User: How can a binder grip a site made mostly of exposed β-strands, where hydrophobic side chains lie among charged groups and backbone that would otherwise bond to water? The target is an actinomycete polyketide cyclase/dehydrase/lipid transport protein, and the binder is a helical miniprotein of 94 residues.

Target: MTVPSIDLRDESFIVARPQDLAMYFARADVRRTWWPDLRLAVSEHRGDEGVRWIVGGALTGTAEIWLQAWRDGVVVHWFLRAEPPPGTGTRRTRRLARRYALGYKARIHRLKDEAERGRPPGTPPCHARSPVA

Starting binder: SNFEAFNKIIPEMNAIIDYFEDNGFGDHATKKAIKKLGKKNPDLAELFKQFAFGEEIDLKKQKKLAGEKLKEWKKILKDVFKEVAAEEKKRVAQ

Predicted complex (target, then binder):
């Protein structure tokens, strides 16, 4: 086992139900939107605690969303541990890692904003909100 | 270790799928590869399918099998890749 060249972690707090975020990240279209260059195959369903993936595509390795229920929301933990294609140099590897880290941060911030502003009138009470909408 | 063997097989499968996509063979080639793999090693075919289409992988099972059969799996992947790539080149040239 080698130490991954790309080793990213993020924690973000979102006022939402764990089951709503779990359903959100379970959607294949969400994963394609967040990580268009990656192929994510589920290696473990963790229910309301999240999901683990085997990563292919532009990188090979593993990724995870861990949903930690906390107070009135969820601490969303994200991990990406992967290798770029063989022959990728150190400078390009750091640029790739930064791109994925910044891309994730933009996406999770949008999700937080959407989840915490709620939906237009007619949305079912409190626990039926879609973080995407 | 089983984890190390599994981690070696994943990039090889990824390279095959990327080759099919880069050459315009797409899912047709991937599905053909799955079928040919199934004739030689059903467990490897299952892993390849699950990996290619983002389906759930039985990680405990697949790590153990990778540890036991790494050389066999690499040879089968290579042989099937060559056969499918050749067939797909002919198909898209028509």
């Amino acid at each position: 086992m080698t130490v991954p060249s790309i080793d990213l972690r993020d924690e973000s707090f979102i006022v939402a139900r764990p089951q709503d975020l779990a359903m959100y990240f379970a959607r294949a279209d969400v994963r394609r939107t967040w990580w268009p260059d990656l192929r994510l195959a589920v290696s473990e369903h963790r229910g309301d605690e999240g999901v683990r993936w085997i990563v292919g595509g532009a990188l090979t390795g593993t990724a995870e969303i861990w949903l930690q229920a906390w107070r009135d929301g969820v601490v969303v933990h994200w991990f990406l541990r992967a290798e770029p294609p063989p022959g990728t140099g150190t400078r390009r590897t750091r640029r790739l890692a930064r791109r994925y880290a910044l891309g994730y941060k933009a996406r999770i911030h949008r999700l937080k904003d959407e989840a915490e502003r709620g939906r237009p009138p007619g949305t079912p009470p409190c626990h039926a909100r879609s973080p995407v909408a | 270790s089983n984890f190390e063997a599994f981690n070696k097989i994943i990039p090889e499968m990824n390279a095959i799928i990327d080759y099919f996509e880069d050459n315009g063979f797409g899912d047709h080639a991937t599905k053909k590869a799955i079928k040919k793999l199934g004739k030689k090693n059903p467990d490897l075919a299952e892993l390849f399918k699950q990996f290619a289409f983002g389906e759930e992988i039985d990680l405990k099972k697949q790590k153990k099998l990778a540890g036991e059969k790494l050389k066999e799996w690499k040879k089968i992947l290579k042989d099937v890749f060559k056969e499918v790539a050749a067939e797909e080149k002919k198909r898209v040239a028509q």

Reply: The structures and binding outcomes discussed here are all computed, not measured. The starting design mixes packing with polar contacts. Binder Phe6, Ile10, Phe51 and Ile57 gather around target Ile54, while binder Asn14, Ile17, Asp18 and Glu21 meet target Arg39. The loop after helix 3 forms backbone hydrogen bonds with target Val42.

User: What does the swap N14Q do?

Reply: Predicted affinity falls sharply. Binder Asn14, on helix 1, hydrogen-bonds to target Arg39 and the Gly57 backbone and rests against target Gly56 and Thr60. The glutamine candidate has no reliable bound structure. Its extra methylene probably pushes the amide out of register with those partners.

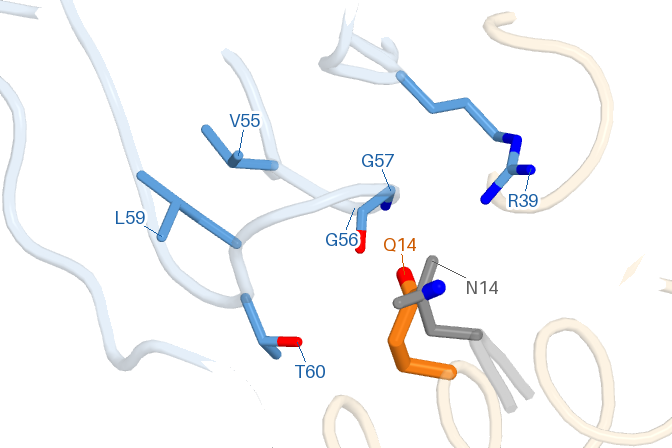
N14Q, with the old side chain in gray, the new one in orange, and target Arg39, Val55, Gly56, Gly57, Leu59 and Thr60 in blue. These views use one predicted model apiece and draw its polar contacts as dashes; only those that persist from model to model count as bonds in the text.

User: And I17E, one turn along?

Reply: It is expected to reduce affinity greatly. Binder Ile17 lies against target Arg39, and with glutamate the binder cannot be placed with confidence. A salt bridge might seem attractive, but arginine also offers a surface for nonpolar packing, which may be what this position uses.

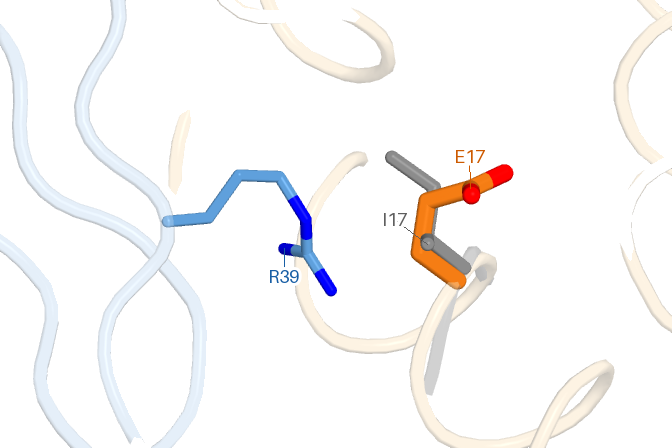
I17E overlaid on the earlier pose, beside target Arg39.

User: What about A52L in helix 3?

Reply: This swap is predicted to be strongly deleterious. Binder Ala52 only grazes target Arg39, yet leucine leaves the binding mode uncertain. There may be too little room for a larger side chain.

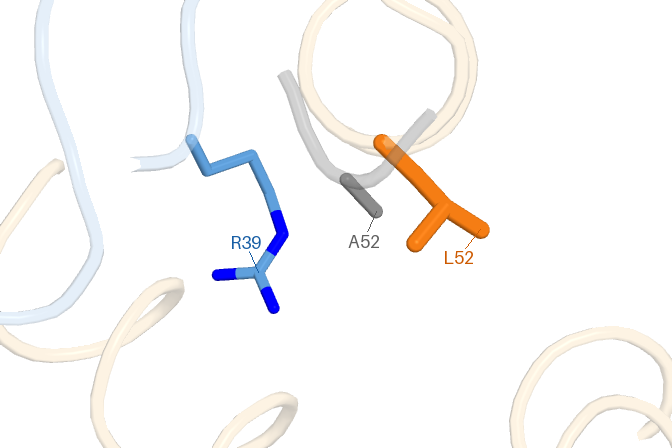
A52L beside target Arg39.

User: How does N7M fare?

Reply: Predicted affinity rises substantially, making this the best design so far. Binder Asn7, on helix 1, has no consistent partner, whereas methionine reaches target Ile54 and Gly61. Its flexible, nonpolar chain plausibly extends the hydrophobic patch.

Elsewhere, binder Pro11 meets target Thr60, and the backbone of binder Gly54 bonds to target Arg31. Binder Asn14, Phe51 and Leu59 lose their packing against target Thr60, Ile54 and Ser43, respectively.

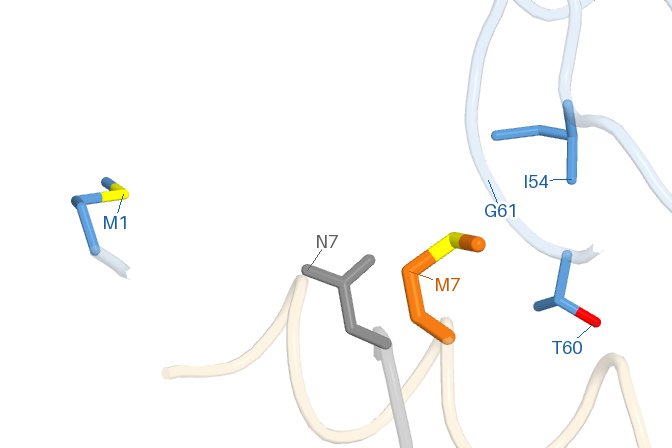
N7M with target Met1, Ile54, Thr60 and Gly61.

User: With Met7 kept, what happens with I57R?

Reply: A large drop in affinity is predicted. Binder Ile57 sits in the loop, touching target Ala41 and pairing its backbone with target Val42. Arginine yields no convincing complex, perhaps because a long, charged side chain cannot settle where the backbones meet.

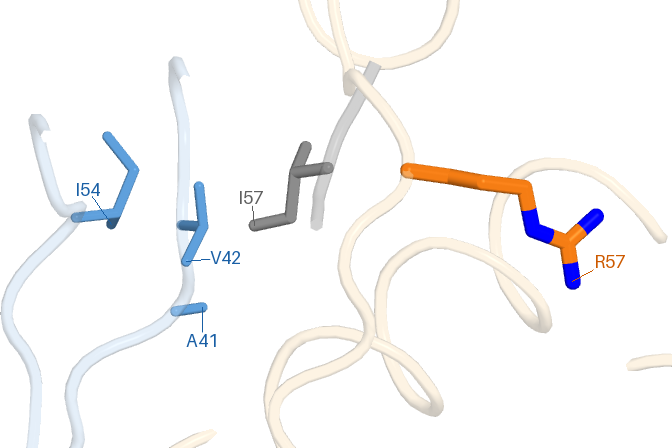
I57R overlaid on the earlier pose, with target Ala41, Val42 and Ile54.

User: What does F51M change?

Reply: It is expected to reduce affinity markedly. In the best design so far, binder Phe51 on helix 3 leans on target Arg39 and Gly56. With methionine, the docking becomes doubtful. Both residues are hydrophobic, so the ring's flat, rigid shape may be what counts.

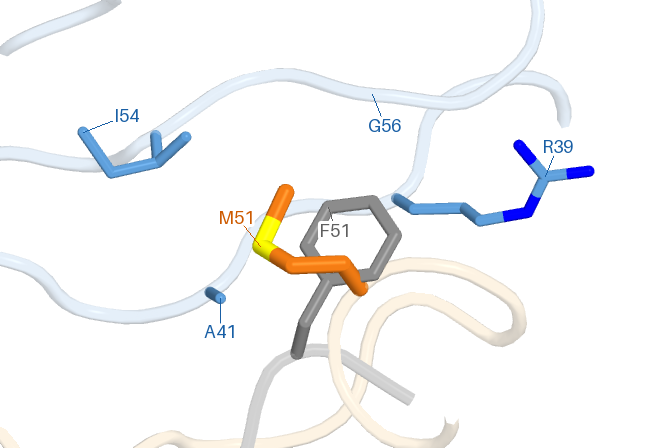
F51M with target Arg39, Ala41, Ile54 and Gly56.

User: And D79E, on helix 4?

Reply: This candidate is predicted to be beneficial and becomes the best design so far. Neither residue at binder position 79 makes a lasting target contact. Packing appears between binder Met7, Asn14 and Phe51 and target Thr62, Thr60 and Ile54, respectively, while binder Pro11 and Glu56 stop packing against target Thr60 and His45. The contacts do not explain how the swap brings this about.

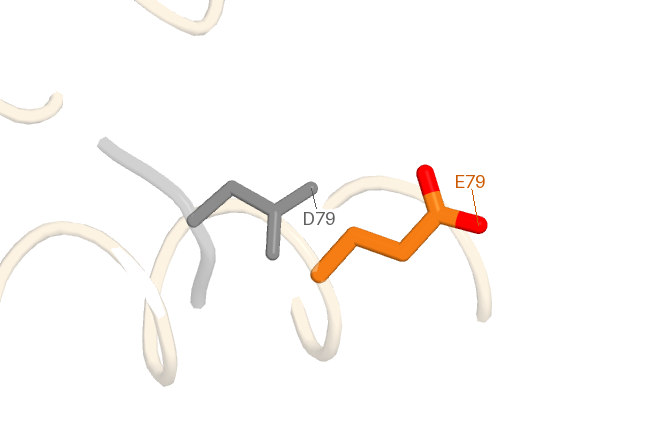
D79E, with no target residue near enough to be drawn.

User: Building on N7M+D79E, what about I10W?

Reply: Predicted affinity falls steeply. Binder Ile10, on helix 1, fits against target Ile54 and Thr60. Tryptophan gives no dependable arrangement, which suggests that its indole is too bulky for the space.

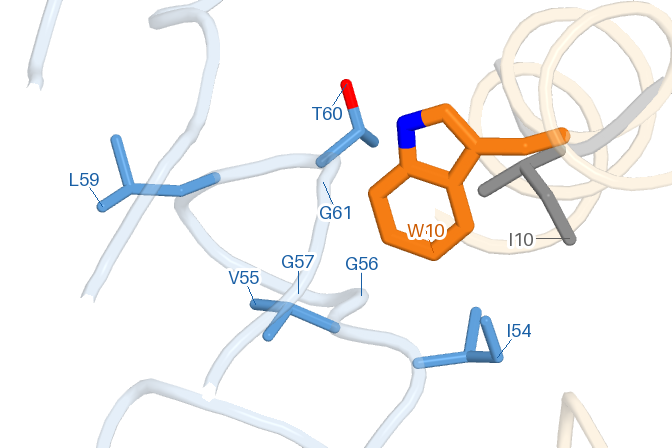
I10W overlaid on the earlier pose, with target residues including Ile54, Gly56 and Thr60.

User: What does I17D do?

Reply: It is predicted to be highly deleterious. Aspartate replaces the binder isoleucine that rests on target Arg39, and the complex again becomes uncertain. Both acids fare badly, pointing to lost nonpolar packing or too much negative charge beside binder Asp18 and Glu21.

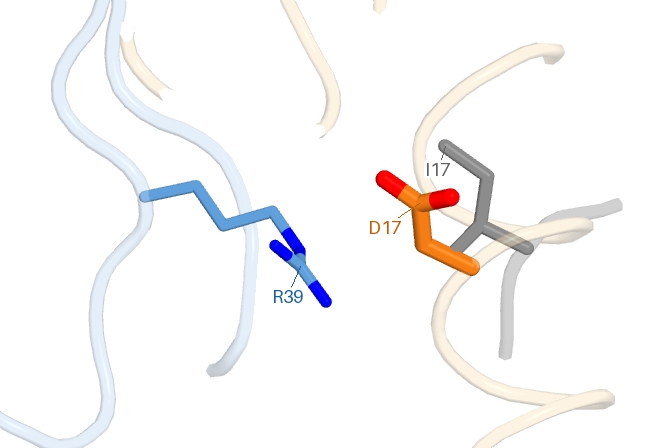
I17D beside target Arg39.

User: How about F6I?

Reply: Affinity is expected to fall considerably. Binder Phe6, on helix 1, sits against target Ile54, which isoleucine hardly reaches. Binder Ile57 also loses target Ile54, and binder Ile10 loses target Thr60. New packing of binder Met7 against target Ile54, and binder Glu56 against target His45, apparently cannot replace the ring's coverage.

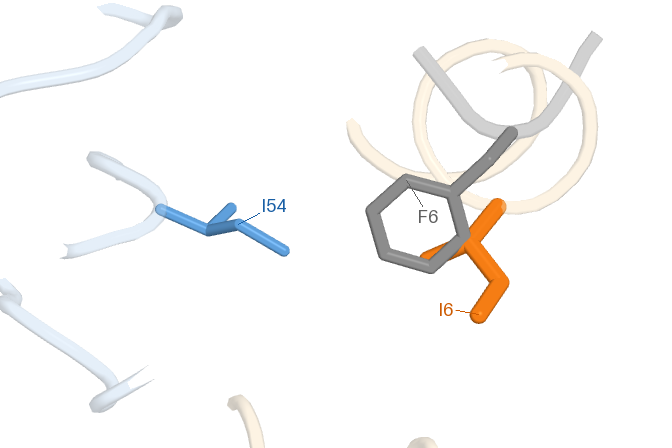
F6I beside target Ile54.

User: What is the effect of L59H?

Reply: The swap is predicted to be very deleterious. Binder Leu59, on helix 4, is back against target Ser43 in the best design so far. Histidine leaves no well-defined complex, possibly because its polar ring fits this spot less well than an aliphatic chain.

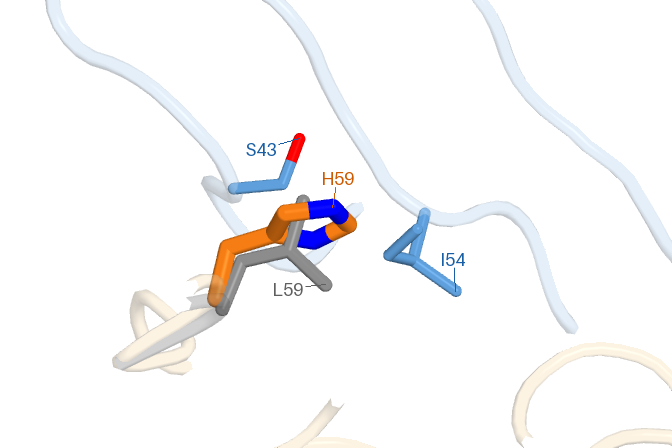
L59H overlaid on the earlier pose, with target Ser43 and Ile54.

User: And A52D?

Reply: Predicted affinity falls a long way. Although binder Ala52 brushes target Arg39, placing an acid there gives no trustworthy bound model. Since leucine also fares poorly, limited space is a likelier explanation than charge alone.

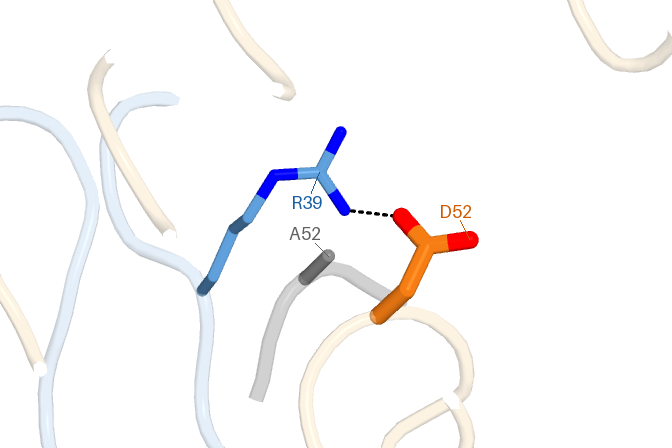
A52D beside target Arg39.

User: What about F3Y, near the start of helix 1?

Reply: It is expected to reduce affinity severely. Either ring only skims target Thr62, while binder Pro11 and Glu56 gain packing against target Thr60 and His45. These contacts leave the loss unexplained.

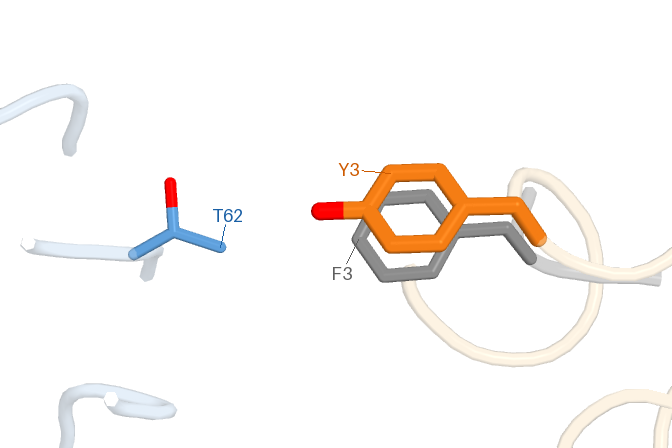
F3Y beside target Thr62.

User: How does G54A, in the binder's loop, turn out?

Reply: It is expected to enhance affinity, and it is carried forward. Binder Gly54 has only glancing contact with target Arg31, Leu40 and Ala41, whereas alanine settles against target Arg39. The backbones of binder Phe51 and Ala52 gain hydrogen bonds to that arginine, while binder Glu21 loses its salt bridge to it. The methyl may both add packing and steady the loop.

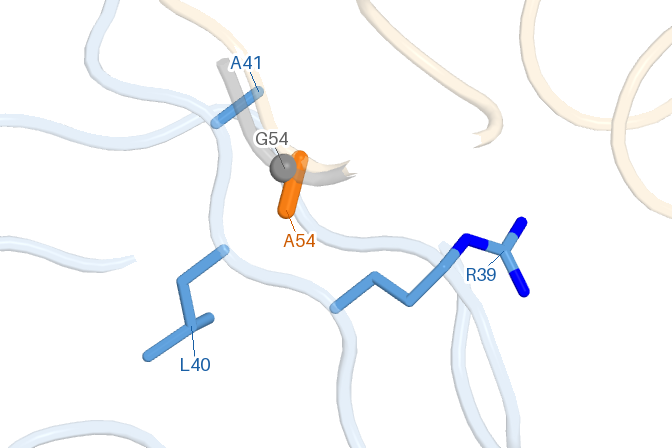
G54A with target Arg39, Leu40 and Ala41.

User: On N7M+G54A+D79E, what does I57A do?

Reply: Predicted affinity drops sharply. Binder Ile57 contacts target Ala41 and Ile54 and bonds to the backbone of target Val42. With alanine, the binder's placement is unresolved. Taken with the arginine candidate, this suggests that the backbone pairing needs support from a sizeable nonpolar side chain.

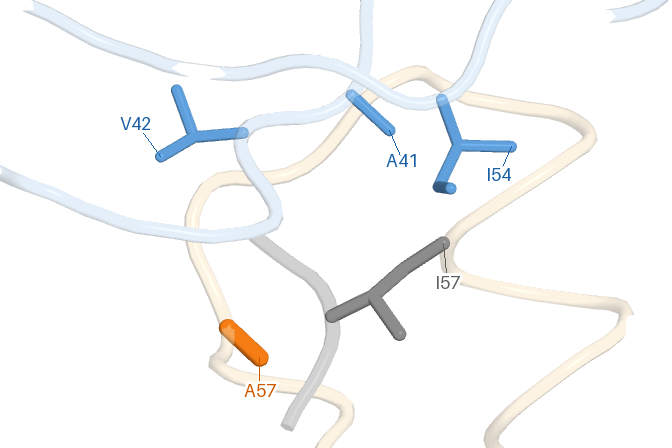
I57A overlaid on the earlier pose, with target Ala41, Val42 and Ile54.

User: And L59Q?

Reply: It is predicted to be deleterious. Glutamine trades the binder leucine's packing against target Ser43 for a hydrogen bond to that residue's backbone. Binder Phe3, Met7 and Asn14 gain contact with target Thr62, Ile54 and Gly56, respectively, but binder Phe51 and Ala52 lose their backbone bonds to target Arg39. As with histidine, a polar replacement seems less suitable, though the penalty here is smaller.

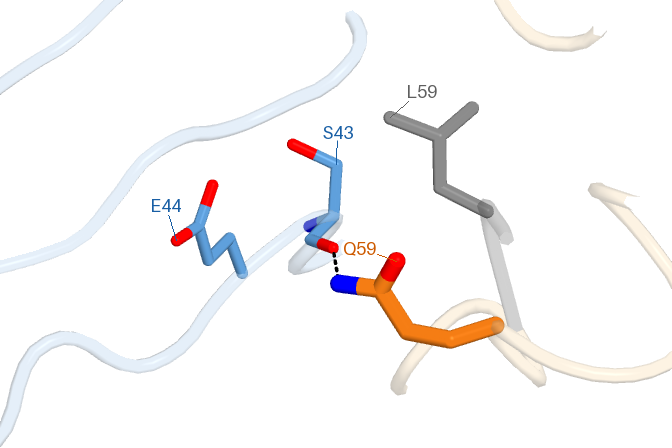
L59Q with target Ser43 and Glu44.

User: Which design ranks highest overall?

Reply: N7M+G54A+D79E does, with a confidently modelled interface and much higher predicted affinity than the start.

Its sequence: SNFEAFMKIIPEMNAIIDYFEDNGFGDHATKKAIKKLGKKNPDLAELFKQFAFAEEIDLKKQKKLAGEKLKEWKKILKEVFKEVAAEEKKRVAQ

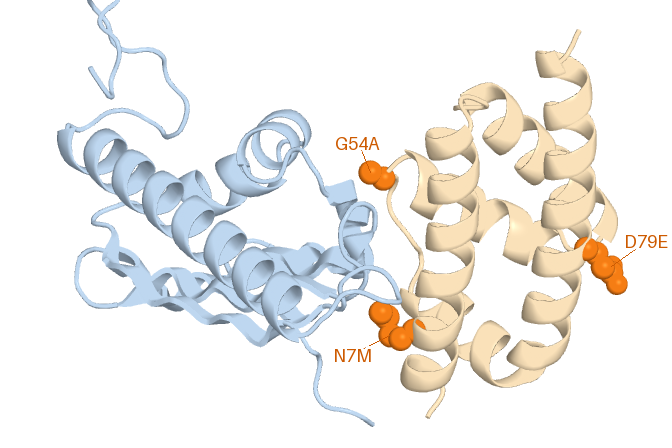
The final complex, with the target in pale blue, the binder in pale orange and the side chains of N7M+G54A+D79E as orange spheres.

User: So what does this target want from a binder?

Reply: The predictions favor a fitted hydrophobic cover over target Ile54 and its neighbors: aromatic rings at binder positions 6 and 51, isoleucines at 10 and 57, and methionine at 7 reaching target Gly61 and Thr62. Alongside it, binder Ile57 pairs its backbone with target Val42, and binder Leu59 rests on target Ser43.

Around target Arg39, they favor the short amide of binder Asn14, nonpolar Ile17, and small alanines at 52 and 54, with the binder's backbone supplying hydrogen bonds. Binder Phe3 and Glu79 are also preferred, for unclear reasons.

They disfavor acids at binder positions 17 and 52 despite the nearby arginine, extra length or bulk at 10, 14 and 52, loss of the rings at 6 and 51, a tiny or charged residue at 57, and polar replacements at 59.